Student: The target is TPR repeat-containing protein 04 from Orientia tsutsugamushi, possibly just one domain of it.

Target sequence: MLTDKYFNKGNSFFKLRKYQEAIKNYDVAIKCNPDSAEAYMNKGASLNELGRQQEAMESCNMAIKYDSDNVCAYQLANELAKKLKKSNLRIIN

Starting antibody Fv: VH: QVQLVQSGAEVKKPGASVKVSCKAFGYTFTKYAIHWVRQAPGQGLEWVGWIIPKFGITKYAQKFQGRVTMTRDTSISTAYMELSRLRSDDTAVYYCARKVTIDRHRAFDVWGQGTMVTVSS VL: DIQMTQSPSSVSASVGDRVTIACRASQDIRNRLNWYQQRPGKAPQLLIYAASSLYSGVPSRFSGSGSGTDFTLTINSLQPEDFATYYCQQYRIAPPTFGGGTKLEIK

Predicted structure:
């Protein structure tokens, strides 16, 4: 019940493109239910929209931990890996 | 209509290999994981592993590690399970099943009709 | 791996009877439990998900209850088509694991 409330509230903020507010609500949902793969997944998507790719990858890995055959999580992880590779090349220089 | 259709029954000798196919109809094959589950005659259900067709990523139950290979051909929406070094206790019906999320919960909502594999000397 | 124990292994009943089937997990799985029905010679079919939610098209005479480690499937007013084997399956912790099944036979 409480997990569903905050997960749904996070989704509403996500649809409004209010990604920081979405993340706050997904974090509450995760605190109530630490094995919510969906909350980790949507948090990762929100972090990616904000350009916070390393944090997004960490959240995506938690989604995979709790739903190991989640197709969307692997798709996001692949996208994030490409973004992080480009960022790391710039830092090395 | 969502459907998984499997290849026909197989009779094999011990030490041989078998490859079972599972063709998907009525949905986007690459959007869902496919699990394989077997059932020995008169026995319960035993999970074998899964494949994510989009990426070819697999996970196998520990008892089958090294003997099972799961593959797919996305161009014909077909998943495969190959089991090698067959023994008589591999005699079972082998099912493929689609994993879905319903209201944030996970289940196997569509199953293939099953493929009987008989291993006898 | 989480062990799922079903009881009884078989039960004999008559049309119209009420039957209860038990499933126990070796550790807490919250409500991450599914029930499947398997008629003779057929593939399993999803019956209940999330311990108590009926899958689309499943008759209301089926109900599920429980959370944590102890779960039940109840069939009110048995029909001829309900004589089958029933399996519980957990999905909280990989790998997914099944109970040993309960065969429901006609008396």
């Amino acid at each position: 019940m409480l997990t569903d409330k905050y997960f749904n509230k996070g989704n509403s903020f996500f649809k409004l493109r209010k990604y920081q507010e979405a993340i706050k609500n997904y974090d509450v949902a995760i605190k109530c239910n630490p094995d919510s793969a969906e909350a980790y997944m949507n948090k990762g998507a929100s972090l990616n929209e904000l350009g916070r790719q390393q944090e997004a990858m960490e959240s995506c890995n938690m989604a995979i931990k709790y739903d190991s055959d989640n197709v969307c999580a692997y798709q996001l992880a692949n996208e994030l890996a490409k973004k992080l590779k480009k960022s790391n090349l710039r830092i090395i220089n | 209509q969502v459907q998984l259709v499997q290849s026909g029954a197989e009779v094999k000798k011990p030490g041989a290999s078998v490859k079972v196919s599972c063709k998907a109809f009525g949905y986007t094959f690459t959007k869902y994981a496919i699990h394989w589950v077997r059932q020995a005659p008169g026995q319960g259900l035993e999970w074998v592993g899964w494949i994510i067709p989009k990426f070819g990523i697999t996970k196998y139950a520990q008892k089958f590690q090294g003997r099972v290979t799961m593959t797919r051909d996305t161009s014909i929406s077909t998943a495969y399970m190959e089991l090698s070094r067959l023994r008589s206790d591999d005699t079972a019906v082998y099912y493929c099943a689609r994993k879905v999320t319903i209201d944030r919960h996970r289940a196997f909502d569509v199953w293939g009709q099953g493929t009987m594999v008989t291993v006898s000397s | 791996d989480i062990q799922m124990t079903q009881s009884p292994s078989s039960v004999s009943a008559s049309v119209g009877d009420r039957v209860t089937i038990a499933c126990r997990a070796s550790q807490d799985i919250r409500n991450r439990l599914n029930w499947y029905q398997q008629r003779p010679g057929k593939a399993p079919q999803l019956l209940i998900y999330a311990a108590s939610s009926l899958y689309s098209g499943v008759p209301s005479r089926f109900s599920g209850s429980g959370s944590g480690t102890d779960f039940t499937l109840t069939i009110n007013s048995l029909q001829p088509e309900d004589f089958a084997t029933y399996y519980c399956q957990q999905y909280r912790i990989a790998p997914p694991t099944f109970g040993g099944g309960t065969k429901l036979e006609i008396k």

Where does the antibody sit?

Tutor: On helices and loops bearing the acidic D4, D35, E38, D67 and D69, beside a more hydrophobic patch at V71 and Y74. All structures and binding outcomes here are computed, not measured. Antibody residues carry H: or L: for heavy or light chain, target residues have no prefix, and numbering is sequential along each chain.

Student: What does R to G at position L:30 do?

Tutor: L:R30 hydrogen-bonds to N33 and forms a salt bridge with D35. By the model, the variant is about as likely to bind, so the start remains the working design. Glycine makes no lasting contact, which suggests those bonds are dispensable.

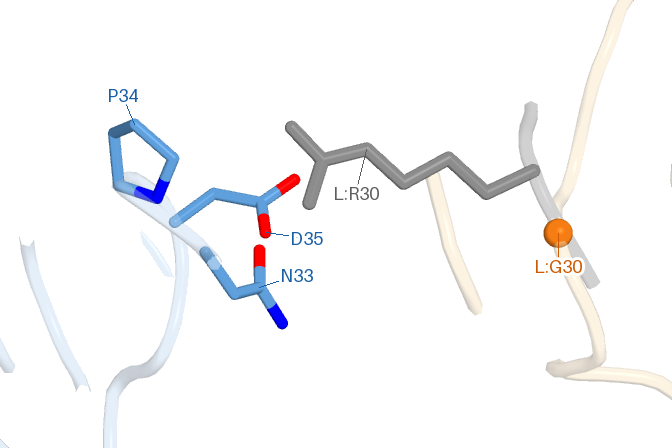
R to G at position L:30 near N33 and D35, with the old side chain gray, the new orange and target residues blue. Only one of the repeated predictions is pictured each time, with dashes for its possible hydrogen bonds; the text follows the consensus of the predictions, so the two can differ.

Student: How about T to I at position H:101, A to L at H:107 and R to T at L:32?

Tutor: H:T101 grazes E38, H:A107 has no stable contact, and L:R32 pairs with D35. This variant is more likely to bind, by the model, and becomes the working design. H:I101 brushes E38, D67 and N70, while the other two hold no contact. That hardly explains the gain, and no single change can take the credit.

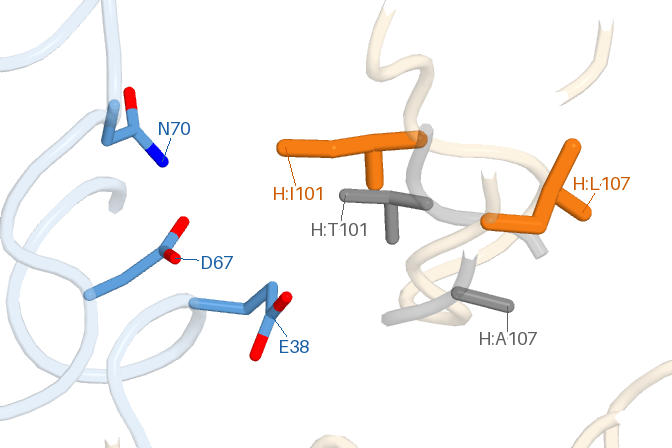
T to I at position H:101 and A to L at H:107, with E38, D67 and N70.

Student: And Y to W at position H:32, I to V at H:52 and F to S at H:55?

Tutor: H:Y32 grazes V71, H:I52 lies against D69, V71 and Y74, and H:F55 against Y74, Q75 and N78. The model finds this far less likely to bind and cannot place it reliably. Shrinking two side chains around Y74 may remove needed hydrophobic packing.

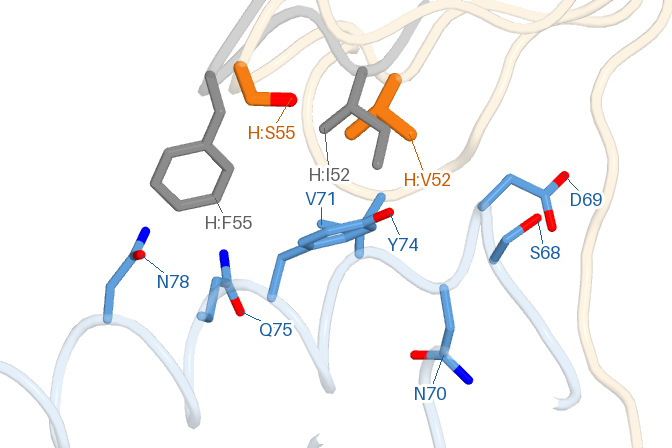
I to V at position H:52 and F to S at H:55, with V71, Y74 and Q75.

Student: What about I to V at position H:52 alone?

Tutor: This trims the isoleucine touching D69, V71 and Y74. Predicted binding is about as likely, and the working design stays. Valine keeps D69 and Y74, so the previous loss probably involves the other changes or their combination.

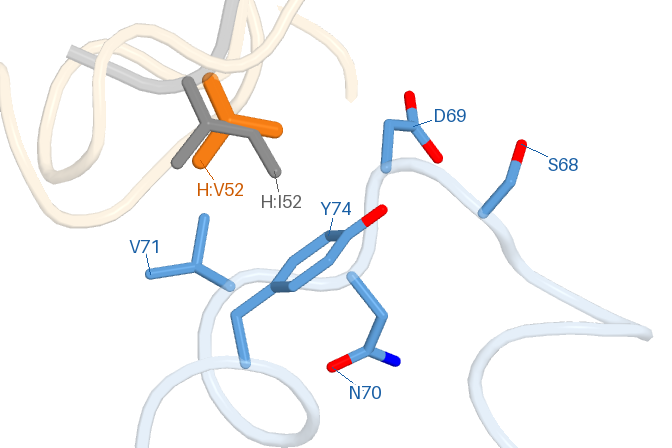
I to V at position H:52, with D69, V71 and Y74.

Student: What follows from I to P at position H:101 and R to Q at H:104?

Tutor: H:I101 has only its light contacts, whereas H:R104 forms a salt bridge with D4 and rests against F7 and E38. The modelled chance of binding is much the same, and neither change is kept. Proline grazes E38. Glutamine retains F7 and hydrogen-bonds to T3, D4 and S36, perhaps making up for the salt bridge.

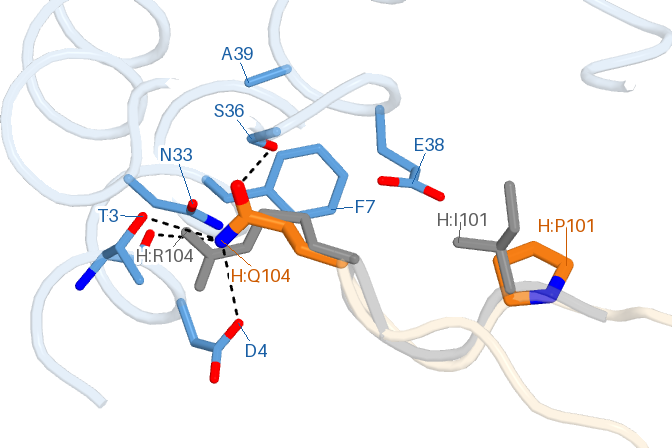
R to Q at position H:104 and I to P at H:101 near D4 and E38, with the old binder laid onto the new pose.

Student: And I to L at position H:57 with R to E at L:30?

Tutor: H:I57 touches Y74, and L:R30 bonds to N33 and D35. The model makes this pair more likely to bind, and both enter the working design. Leucine still meets Y74. Glutamate touches M1 and hydrogen-bonds to T3 and N33, while H:R104 gains packing against T3 and D4, and H:H105 bonds to D4. H:F55 loses N78. A closer hold on the target's N-terminus may help, though the changes are not separated.

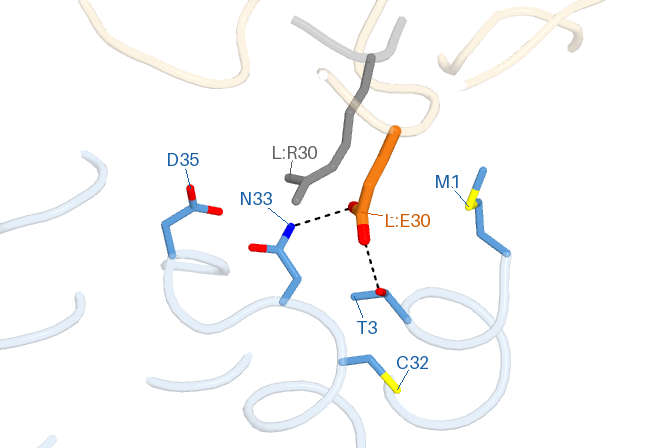
R to E at position L:30, with M1, T3, N33 and D35.

Student: How about Y to P at position H:32, R to N at H:104 and R to L at H:106?

Tutor: H:Y32 brushes V71, H:R104 pairs with D4, and H:R106 with E38 and D67. Binding is far less likely, by the model, and no dependable arrangement emerges. Removing two positive charges from an acidic site is a plausible cause, though proline could also distort its loop.

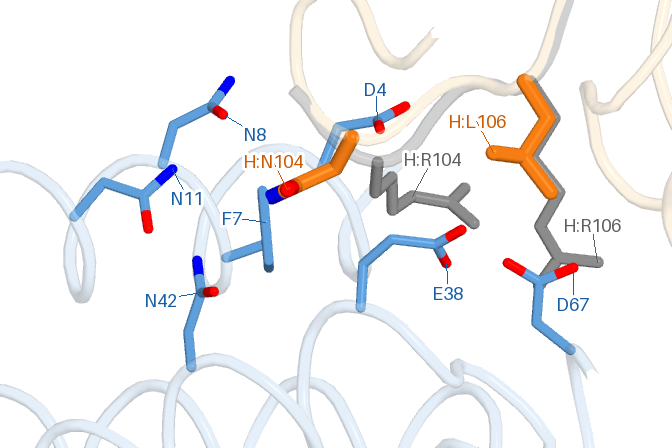
R to N at position H:104 and R to L at H:106 near D4, E38 and D67, laid onto the earlier design's pose.

Student: What of W to K at position H:50, K to N at H:99 and R to K at H:106?

Tutor: H:W50 covers S68 and D69. H:K99 forms salt bridges with D67 and D69, and H:R106 with E38 and D67. The variant is predicted to be far less likely to bind. Its placement is uncertain, but losing both aromatic packing and a charge beside D69 may be responsible.

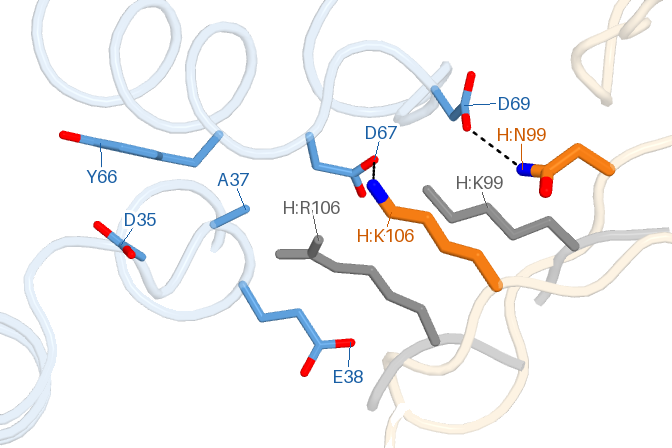
R to K at position H:106 and K to N at H:99, with E38, D67 and D69.

Student: And R to I at position H:104?

Tutor: The arginine lies along T3, D4, F7 and E38, pairing its charge with D4. By the model, this variant is far less likely to bind. Isoleucine touches the same residues without the salt bridge, and L:N31 loses a hydrogen bond to D4. Packing alone seems insufficient here.

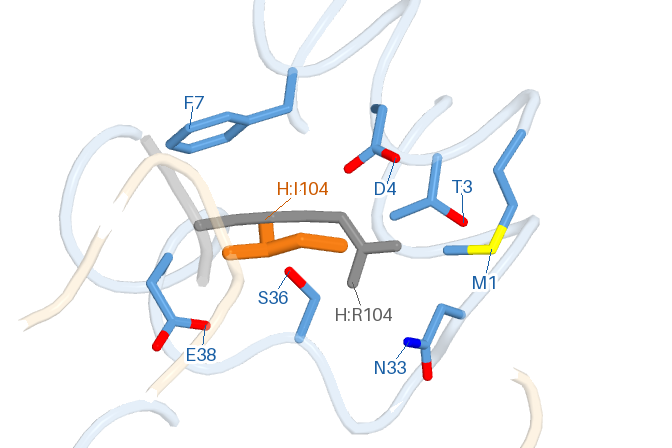
R to I at position H:104, with T3, D4, F7 and E38.

Student: What about W to Q at position H:50, K to Y at H:54 and R to N at H:106?

Tutor: H:W50 rests on S68 and D69, H:K54 on Q75, and H:R106 pairs with E38 and D67. The model rates binding far less likely and offers no trustworthy structure. The lost tryptophan ring or salt bridges could explain it, but the changes are confounded.

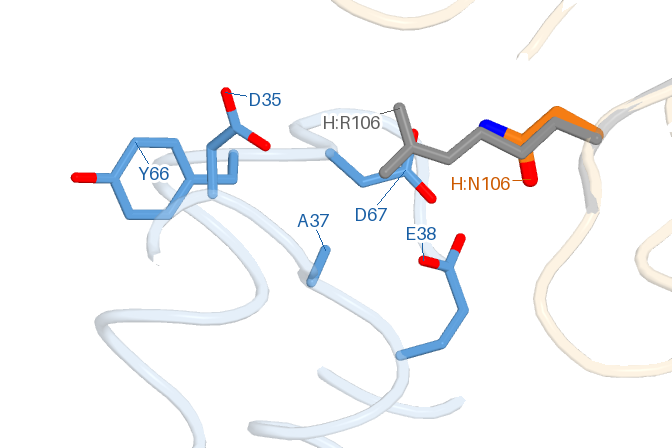
R to N at position H:106 near E38 and D67, laid onto the earlier design's pose.

Student: How do T to I at position H:30, L to W at H:57 and R to Y at L:92 fare?

Tutor: H:T30 grazes V71, H:L57 meets Y74, and L:R92 bonds to N33 and pairs with D35. This comes out far less likely to bind in the model, with its contacts unresolved. Tryptophan might crowd Y74, or D35 might need its remaining positive partner.

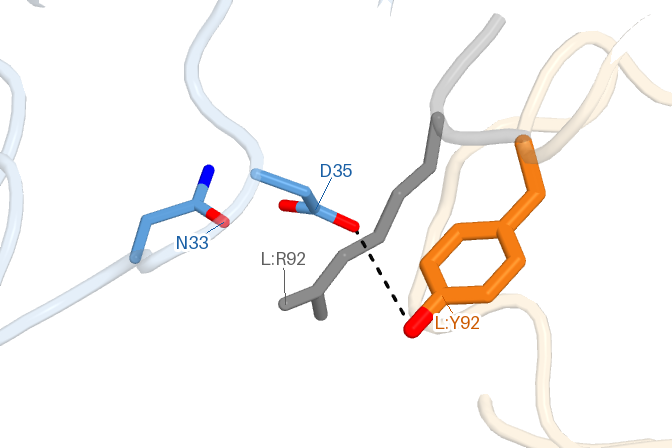
R to Y at position L:92, with N33 and D35.

Student: And R to I at position H:104 together with T to Y at L:32?

Tutor: H:R104 pairs with D4, while L:T32 has no stable contact. Predicted binding is far less likely. Tyrosine reaches M1 and hydrogen-bonds to N33, but that apparently cannot offset putting isoleucine beside D4.

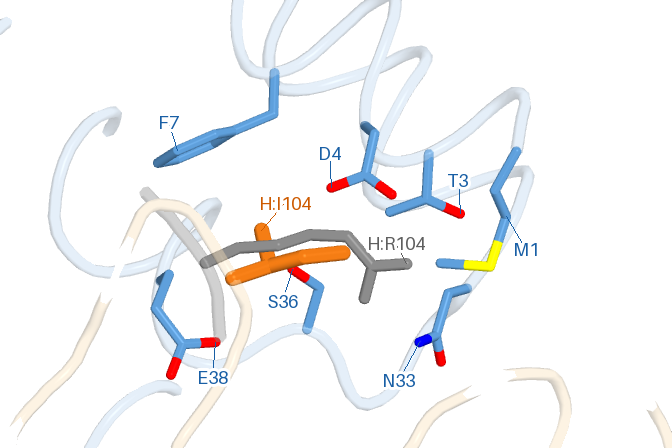
R to I at position H:104, with M1, D4, F7 and N33.

Student: What does A to S at position H:33 do?

Tutor: H:A33 sits against D69. With serine the antibody is more likely to bind, by the model, and this becomes the working design. Serine keeps the packing and adds a hydrogen bond to D69, probably because its small hydroxyl fits beside the carboxylate.

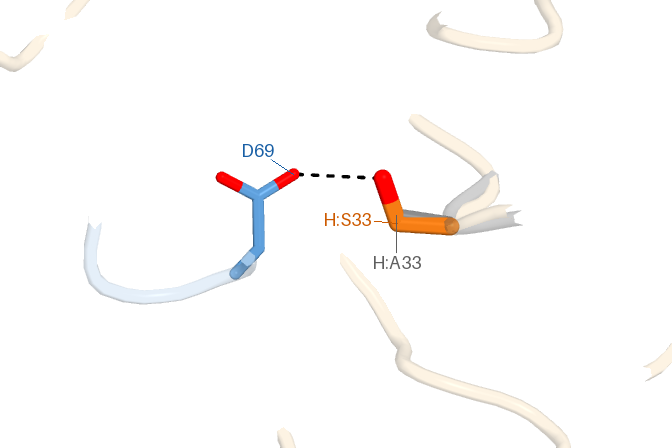
A to S at position H:33, with D69.

Student: How about R to F at position H:104?

Tutor: H:R104 has its D4 salt bridge and packing along T3, F7 and E38. The model judges the variant far less likely to bind. Phenylalanine touches T3, F7, S36 and E38, but H:H105 loses its bond to D4 and H:R106 its bridge to E38. A nonpolar ring seems to disrupt this polar network.

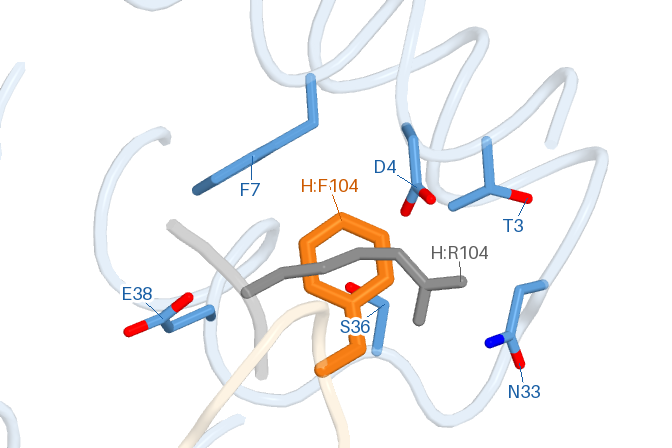
R to F at position H:104, with D4, F7 and E38.

Student: And I to Y at position H:101 with R to H at H:104?

Tutor: H:I101 brushes E38, D67 and N70, and H:R104 pairs with D4. The result is far less likely to bind, by the model, although tyrosine hydrogen-bonds to D67 and histidine to D4. L:E30 loses its bond to T3. Histidine may supply neither arginine's charge nor glutamine's wider bonding, but tyrosine could share the blame.

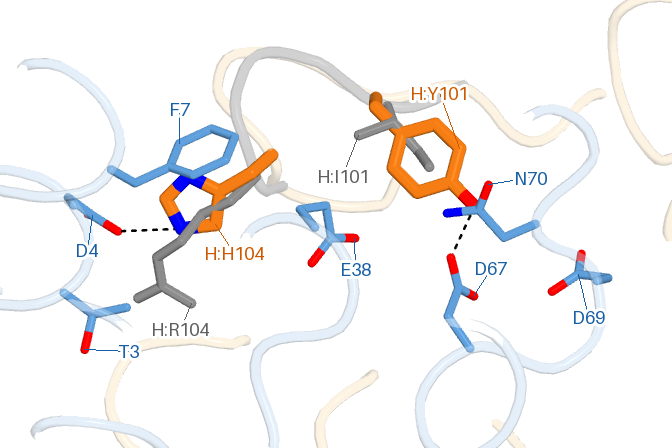
R to H at position H:104 and I to Y at H:101, with D4, F7 and D67.

Student: Which design is best overall?

Tutor: The working design carrying H:S33, H:L57, H:I101, H:L107, L:E30 and L:T32. By the model it is far more likely to bind than the start, and its interface is confidently predicted.

Final sequence: VH: QVQLVQSGAEVKKPGASVKVSCKAFGYTFTKYSIHWVRQAPGQGLEWVGWIIPKFGLTKYAQKFQGRVTMTRDTSISTAYMELSRLRSDDTAVYYCARKVIIDRHRLFDVWGQGTMVTVSS VL: DIQMTQSPSSVSASVGDRVTIACRASQDIENTLNWYQQRPGKAPQLLIYAASSLYSGVPSRFSGSGSGTDFTLTINSLQPEDFATYYCQQYRIAPPTFGGGTKLEIK

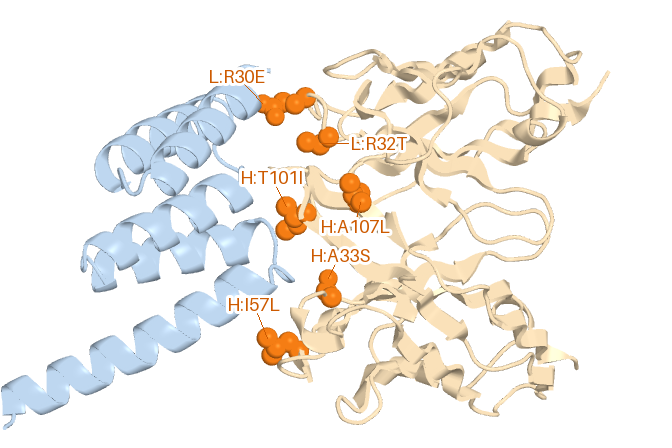
The final complex, with the target pale blue, the binder pale orange and side chains that differ from the start as orange spheres.

Student: So what does this target want from a binder?

Tutor: The predictions favor positive and hydrogen-bonding partners for its acids. The clearest evidence is for a small hydroxyl at H:33 beside D69 and arginine at H:104 beside D4, where glutamine is tolerated alongside H:P101. They also favor keeping H:K99, H:R106 and L:R92 for salt bridges, H:W50 against S68 and D69, and hydrophobic residues at H:52, H:55 and H:57 around Y74, though that rests on combined changes. Positive charge appears unnecessary at L:30 and L:32. They disfavor nonpolar residues at H:104 and removing several charged or packing contacts at once.